The starting design was a nanobody that lay across two helical stretches and an adjoining strand of its target, 6-pyruvoyl tetrahydrobiopterin synthase from Desulfurococcaceae.

Target: MVNVMKFRDCVGGFYFNSAHYTPVGGSLLLHGHTFSVEVCVSGSLDVSSYWVVDFLKLKELIEGLVKSLDYSLLIPASDLNKVRFEGPFKTRLVSLDCSLITAECLAKYVCDEVSKALVGKGYEFLVKIFEGVDSYVEFVCG

Starting design: QVQLVESGGGLVQPGRSLRLSCAASGYTISLGNSAWYRQAPGKQRELVASIFVAGTTLYADSVKGRFTISRDNGKNTVYLQMNSLKPEDTAVYYCNVFTNKYWGQGTQVTVSS

The predicted pose of the binder on its target:
Amino acid sequence: MVNVMKFRDCVGGFYFNSAHYTPVGGSLLLHGHTFSVEVCVSGSLDVSSYWVVDFLKLKELIEGLVKSLDYSLLIPASDLNKVRFEGPFKTRLVSLDCSLITAECLAKYVCDEVSKALVGKGYEFLVKIFEGVDSYVEFVCG
Amino acid sequence: QVQLVESGGGLVQPGRSLRLSCAASGYTISLGNSAWYRQAPGKQRELVASIFVAGTTLYADSVKGRFTISRDNGKNTVYLQMNSLKPEDTAVYYCNVFTNKYWGQGTQVTVSS
């Protein structure tokens, strides 16, 4: 019998520390967060491996993505020529294609990278992005 | 304005090597992720390799161990070294920078005896 059961396989515990700027009281305020990421893949079992997705492969992908965001200022591509830094430090910038780098922007970005990397049999992806300990955004793609 | 110029494609025999280049202008490639995709006739475009901002690389299973993605930030260029080429590697190869945003026009790679 072909098994039509669906599972949601999740990995979490991925953190990165980044700065961004978002509106606070009507003005953009530069500030930092420890963000965390959970990623789930929903799908059917592969008949040969008896899993939906290889957890090691999924963890390696997410670690690579969060390592790229860590210790950086996250900046909209449209703002690259508007921001200058001066001081006795190295600047680390990462650009994303959003008008503001919100948790929603990050969720979409992670989902886009995961979905292109894990082409499969009707996968659905769920990404959670936490800002600190008590707030998160979910995004579904696939 | 962003331009990507791909080069290095061609016709080669199985087992040989090619190196693809993607020179970017108007966008600094170190600020985002870069990738190579390919599309064979009658097939959907598929990811071949990615290189993330931090230097982490990712490869499709079909090319792992044979292909290497790299970049030279000084030349603002992304590379794909393709070794041990097989007929199934025949495709148009596309450079992508800034996560699905900017695409090159493609370069043909043909592997046949």
């Amino acid at each position: 019998m072909v098994n039509v059961m669906k599972f949601r396989d999740c990995v979490g515990g991925f953190y990165f520390n980044s700065a961004h700027y978002t509106p606070v009281g009507g003005s953009l305020l530069l500030h930092g967060h420890t963000f965390s990421v959970e990623v789930c893949v929903s799908g059917s079992l592969d008949v040969s491996s008896y899993w939906v997705v290889d957890f090691l492969k999924l963890k390696e992908l997410i670690e690579g993505l969060v390592k790229s965001l860590d210790y950086s200022l996250l900046i909209p591509a449209s703002d690259l020529n508007k921001v200058r830094f001066e001081g006795p430090f190295k600047t680390r910038l990462v650009s994303l294609d959003c008008s503001l780098i919100t948790a929603e922007c990050l969720a979409k970005y992670v989902c886009d990278e995961v979905s292109k990397a894990l082409v499969g049999k009707g996968y659905e992806f769920l990404v959670k992005i936490f800002e600190g300990v008590d707030s998160y955004v979910e995004f579904v793609c696939g | 304005q962003v331009q990507l110029v791909e080069s290095g494609g061609g016709l080669v025999q199985p087992g040989r090597s090619l190196r693809l280049s993607c020179a970017a202008s108007g966008y600094t490639i170190s600020l985002g992720n870069s990738a190579w995709y390919r599309q064979a006739p009658g097939k959907q475009r598929e990811l071949v390799a990615s290189i993330f901002v931090a230097g982490t690389t990712l490869y499709a299973d079909s090319v792992k161990g044979r292909f290497t993605i790299s970049r030279d930030n000084g030349k603002n260029t992304v590379y794909l070294q393709m070794n041990s080429l097989k007929p199934e590697d025949t495709a148009v190869y596309y450079c992508n920078v800034f996560t699905n945003k900017y695409w090159g026009q493609g370069t043909q790679v043909t592997v046949s005896s």

With each chain numbered sequentially, the binder's CDR1 paired backbones with target strand residue Ser95, while CDR2 covered the helical surface from Leu61 to Ser68. CDR3 reached the target's Ala77, Leu96, Asp97 and Glu113, and the framework touched its Lys57, Lys116 and Ala117. All structures and binding outcomes here were computed, not measured. Each variant was compared with its parent, the best design up to that point.

## Variant 1: L58F

The L58F swap in CDR2 increased predicted affinity. Leucine had touched only the target's Leu61, whereas phenylalanine also reached Lys57 and Ala117, probably covering more nonpolar surface. A salt bridge also appeared between binder Lys64 and target Glu60. This variant became the parent.

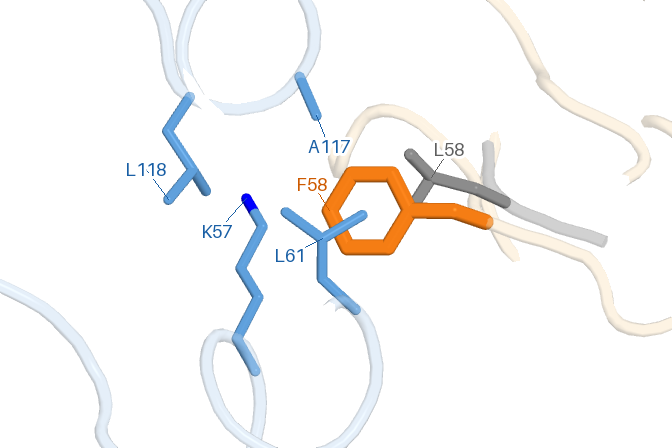
L58F beside target Lys57, Leu61, Ala117 and Leu118, with the old side chain gray, the new one orange and target residues blue. Each close-up shows one of several predicted models, with close polar atoms joined by dashes; the description keeps to bonds found in a majority of the models.

## Variant 2: L31Y and S50M

With L31Y in CDR1 and S50M in CDR2, modelled binding improved. Like leucine, tyrosine rested against the target's Leu80 and Leu93 and paired backbones with Ser95. Methionine grazed target Glu113, where serine had made no lasting contact. Binder Asn96 gained a hydrogen bond to target Lys116, although binder Phe58 left target Ala117. Neither swap could be credited alone, and both were kept.

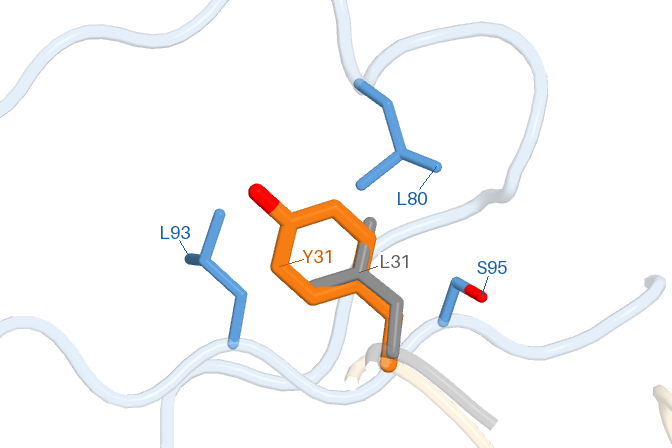
L31Y with target Leu80, Leu93 and Ser95.

## Variant 3: T56R and K101E

Together, T56R in CDR2 and K101E in CDR3 were predicted to be highly detrimental. The binder adopted a different pose: position 56 left target Lys67 for a salt bridge with Asp97, while position 101 left Asp97 for Arg92. Placing a negative charge beside that aspartate may have destabilized the original arrangement. The parent was retained.

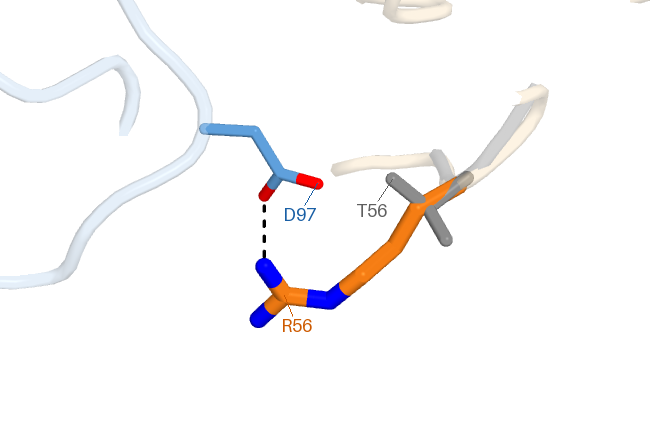
T56R near target Asp97, with the old binder laid onto the new pose.

## Variant 4: N33K and F98L

For N33K in CDR1 with F98L in CDR3, the computed verdict was a large loss. Asparagine had hydrogen-bonded to the target's Tyr109 and Glu113; lysine formed a salt bridge with Glu113 but lost Tyr109. Leucine kept phenylalanine's contacts with target Ala77, Ser95 and Leu96, but not Asp97. The new charge pair evidently did not compensate, and the variant was dropped.

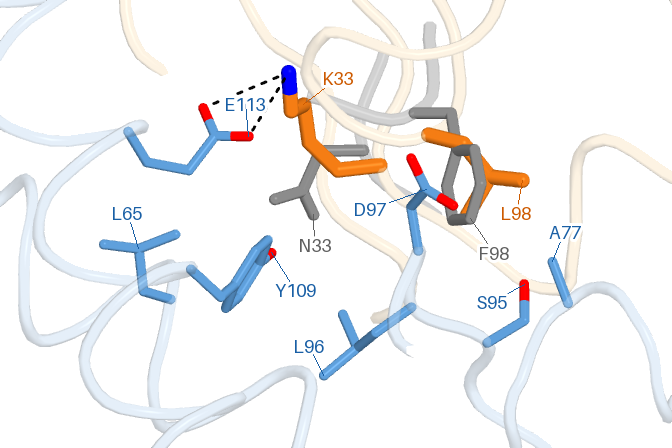
F98L and N33K with target Ala77, Leu96, Asp97, Tyr109 and Glu113.

## Variant 5: N96M

Relative to the parent, the binder carrying N96M in CDR3 lost predicted affinity. Asparagine had hydrogen-bonded to target Lys116, whereas methionine found no stable partner. Binder Thr99 also lost its backbone bond to that lysine, suggesting that the polar amide helped organize the surrounding contacts. Asparagine was retained.

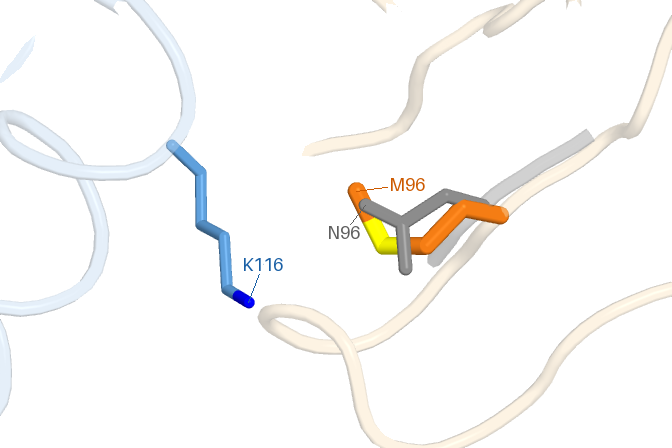
N96M beside target Lys116.

## Variant 6: V53H and F98L

Incorporating V53H in CDR2 and F98L in CDR3 boosted predicted affinity. Histidine preserved valine's backbone bond to target Ser68 and its contact with Val94, but no longer packed against the serine. Leucine sat against target Ala77, Leu96 and Asp97, giving up Ser95. New hydrogen bonds joined binder Tyr27 to target Ser95 and binder Asn100 to target Asp112. Both swaps entered the parent, and the acceptance of leucine here pointed to N33K as the likelier liability in variant 4.

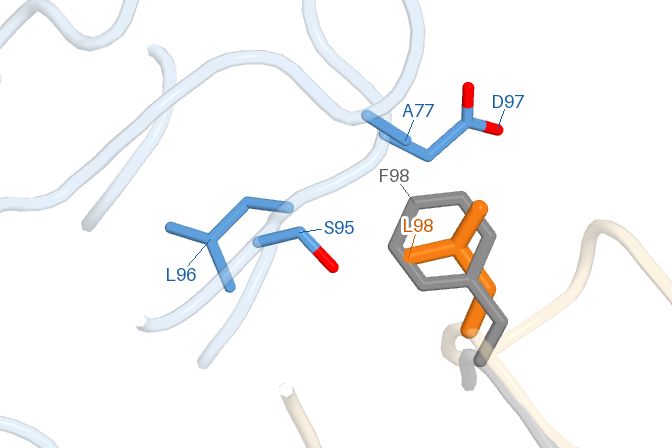
F98L with target Ala77, Ser95, Leu96 and Asp97.

## Variant 7: H53V and K101R

The swaps H53V in CDR2 and K101R in CDR3 left predicted affinity essentially unaltered. Valine regained its packing against target Ser68, and arginine reproduced lysine's salt bridge with target Asp97. Barring offsetting effects, either positive side chain served, and histidine was not essential to the preceding gain. The parent stayed unchanged.

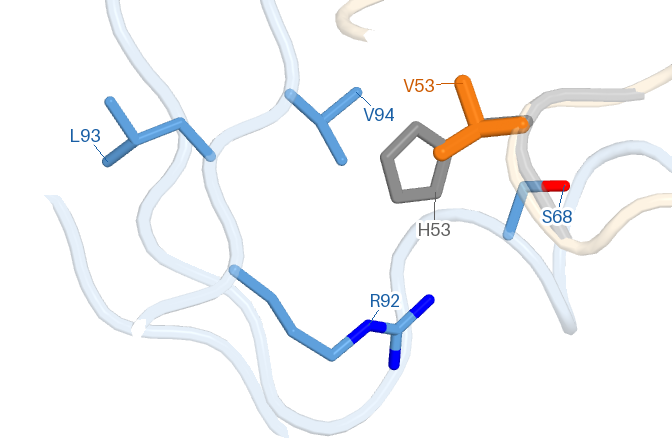
H53V with target Ser68, Arg92, Leu93 and Val94.

## Variant 8: Y27A and Y31F

With Y27A and Y31F in CDR1, modelled binding worsened sharply. Alanine could not supply tyrosine's hydrogen bond to target Ser95, whereas phenylalanine preserved the contacts at position 31. Binder Leu98 also came away from target Ala77 and Leu96. Removing Tyr27 seemed the likelier cause, although it was not tested alone. Neither swap was kept.

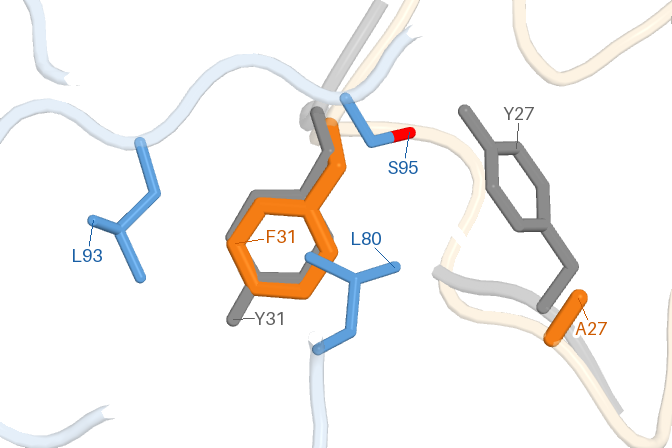
Y31F and Y27A with target Leu80, Leu93 and Ser95.

## Variant 9: Y31I and F52Q

Combining Y31I in CDR1 with F52Q in CDR2 was predicted to be severely detrimental. No reliable pose emerged. The parent's tyrosine had covered target Leu80 and Leu93, and its phenylalanine Gly64 and Leu65. Polar glutamine plausibly suited the latter patch poorly, and β-branched isoleucine may have fitted badly too. Both were discarded.

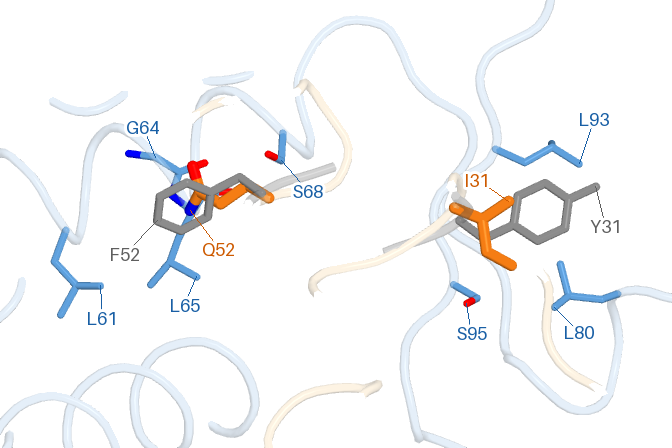
F52Q and Y31I laid onto the earlier pose, near target Gly64, Leu65, Leu80 and Leu93.

## Variant 10: Y31W and H53N

The computed verdict on Y31W in CDR1 with H53N in CDR2 was a loss. Tryptophan kept target Leu80 and the Ser95 pairing but lost Leu93. Asparagine touched target Ser68 without histidine's backbone bond or Val94 contact, and binder Ala54 also let go of Ser68. Both sites appeared to fit less closely, and the parent stood.

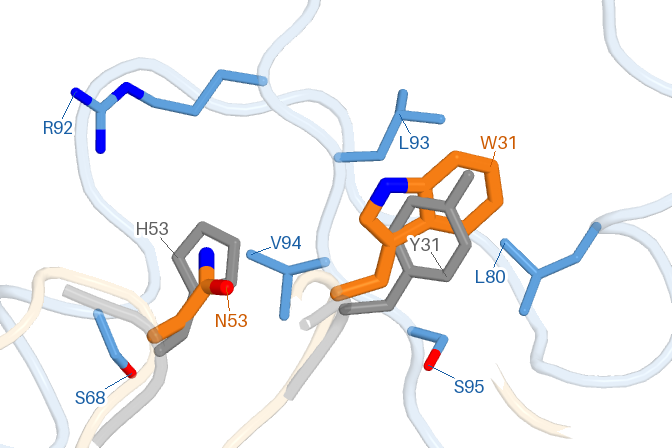
Y31W and H53N with target Ser68, Leu80, Leu93, Val94 and Ser95.

## Variant 11: N33W

Against the parent, the binder carrying N33W in CDR1 showed a large loss of predicted affinity. Asparagine had hydrogen-bonded to target Tyr109; with tryptophan, the complex could not be modelled confidently. The indole was probably too bulky for this polar site, and it was not adopted.

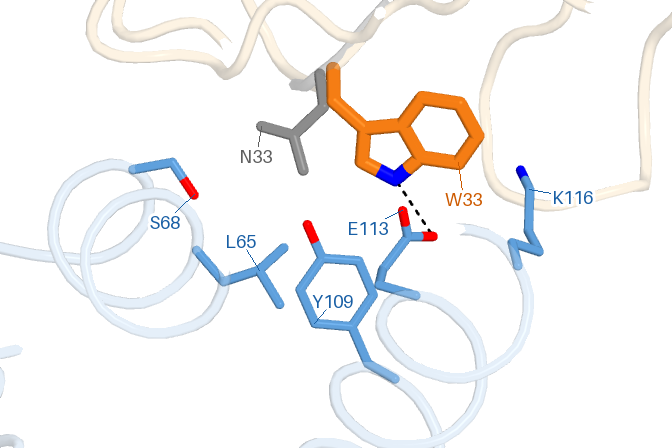
N33W with target Leu65, Ser68, Tyr109, Glu113 and Lys116.

## Variant 12: L98S

Introducing L98S in CDR3 greatly reduced expected affinity. Serine held none of leucine's contacts with target Ala77, Leu96 and Asp97, and the hydrogen bonds from binder Tyr27 and Asn100 disappeared. A small polar side chain apparently left this largely nonpolar patch unfilled. Leucine was retained.

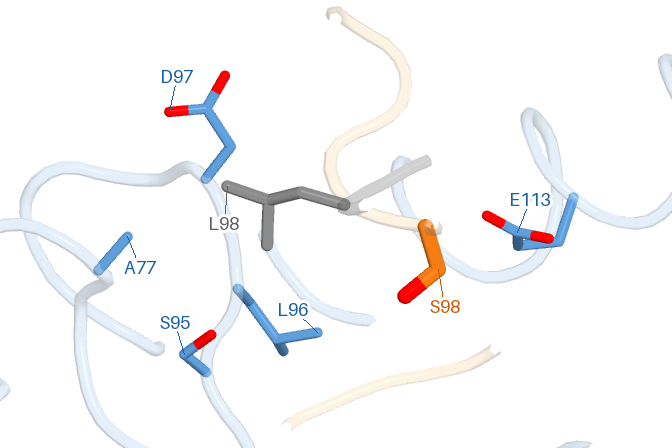
L98S with target Ala77, Ser95, Leu96, Asp97 and Glu113.

## Variant 13: Y27E and F52W

The swaps Y27E in CDR1 and F52W in CDR2 markedly decreased predicted affinity. Glutamate lost tyrosine's bond to target Ser95. Tryptophan extended beyond target Gly64 and Leu65 to Leu61, Ser68 and Glu113, but binder His53 and Ala54 lost their backbone bonds to Ser68. The larger ring may have displaced CDR2, though losing Tyr27 could also explain the result. Neither was carried forward.

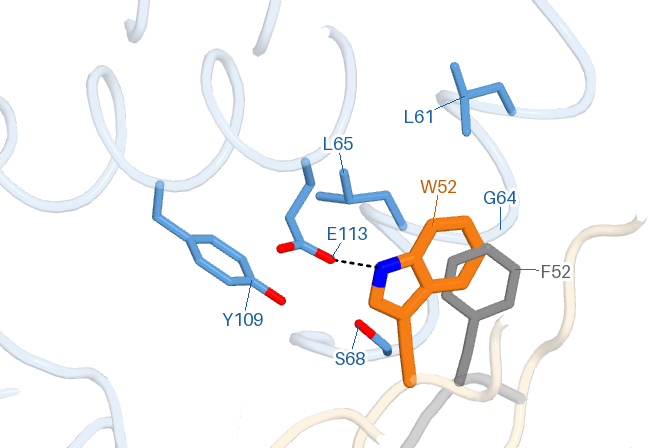
F52W with target Leu61, Gly64, Leu65, Ser68 and Glu113.

## Variant 14: N33G and N96S

With N33G in CDR1 and N96S in CDR3, modelled binding became far worse, and no dependable pose was found. The asparagines had bonded to target Tyr109 and Lys116, respectively. Glycine lacks a side chain and serine may have been too short, but their effects could not be separated. The parent was kept.

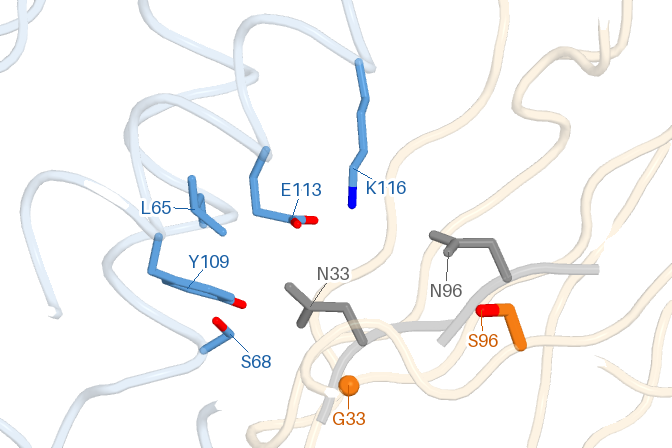
N33G and N96S with target Tyr109, Glu113 and Lys116.

## Variant 15: L98G

For predicted binding, L98G in CDR3 was strongly detrimental. Glycine lost leucine's contacts with target Ala77, Leu96 and Asp97, and the bonds from binder Asn96 to target Lys116 and binder Thr99 to target Glu113 broke. As with serine, missing nonpolar bulk was the probable cause, and the swap was rejected.

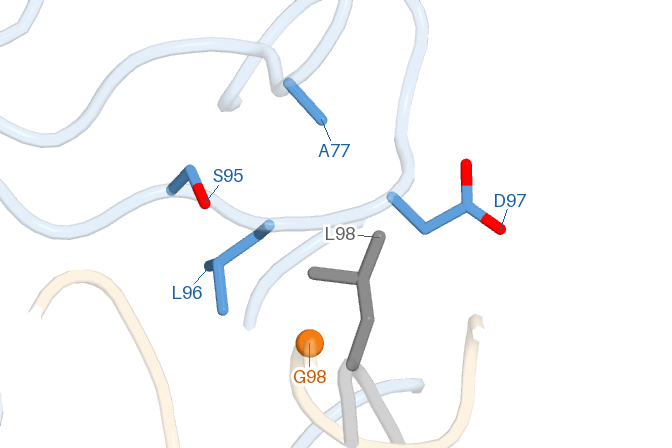
L98G with target Ala77, Ser95, Leu96 and Asp97.

## What the predictions favored

The best design was variant 6, carrying L31Y, S50M, V53H, L58F and F98L. Its interface was modelled confidently, and it was predicted to bind far better than the starting design.

Final design: QVQLVESGGGLVQPGRSLRLSCAASGYTISYGNSAWYRQAPGKQRELVAMIFHAGTTFYADSVKGRFTISRDNGKNTVYLQMNSLKPEDTAVYYCNVLTNKYWGQGTQVTVSS

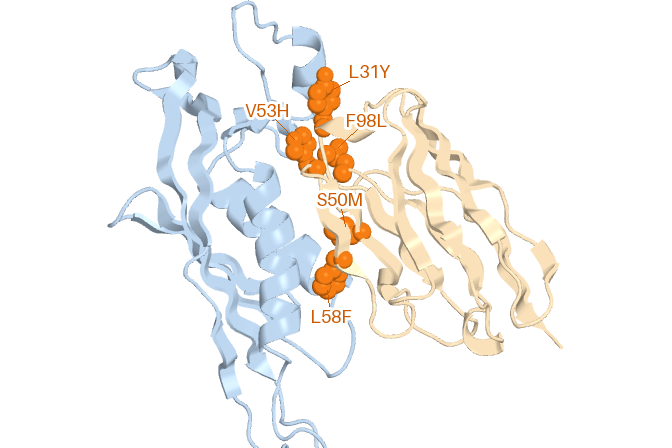
The final complex, with the target pale blue, the binder pale orange and side chains differing from the start as orange spheres.

The predictions favored well-fitted, largely nonpolar side chains at four binder positions: tyrosine at 31 against target Leu80 and Leu93, phenylalanine at 52 against Gly64 and Leu65, phenylalanine at 58 against Lys57 and Leu61, and leucine at 98 against Ala77 and Leu96. Around these, they favored binder Tyr27, Asn33 and Asn96 as hydrogen-bond partners for target Ser95, Tyr109 and Lys116, lysine or arginine at 101 facing target Asp97, and CDR2 backbone bonds to target Ser68.

The clearest things to avoid, each tested alone, were serine or glycine at binder position 98, tryptophan at 33 and methionine at 96. Paired swaps argued more tentatively against removing Tyr27, placing tryptophan at 31 or 52, and reversing the charge at 101. Added contacts did not ensure better predicted binding when existing hydrogen bonds were lost.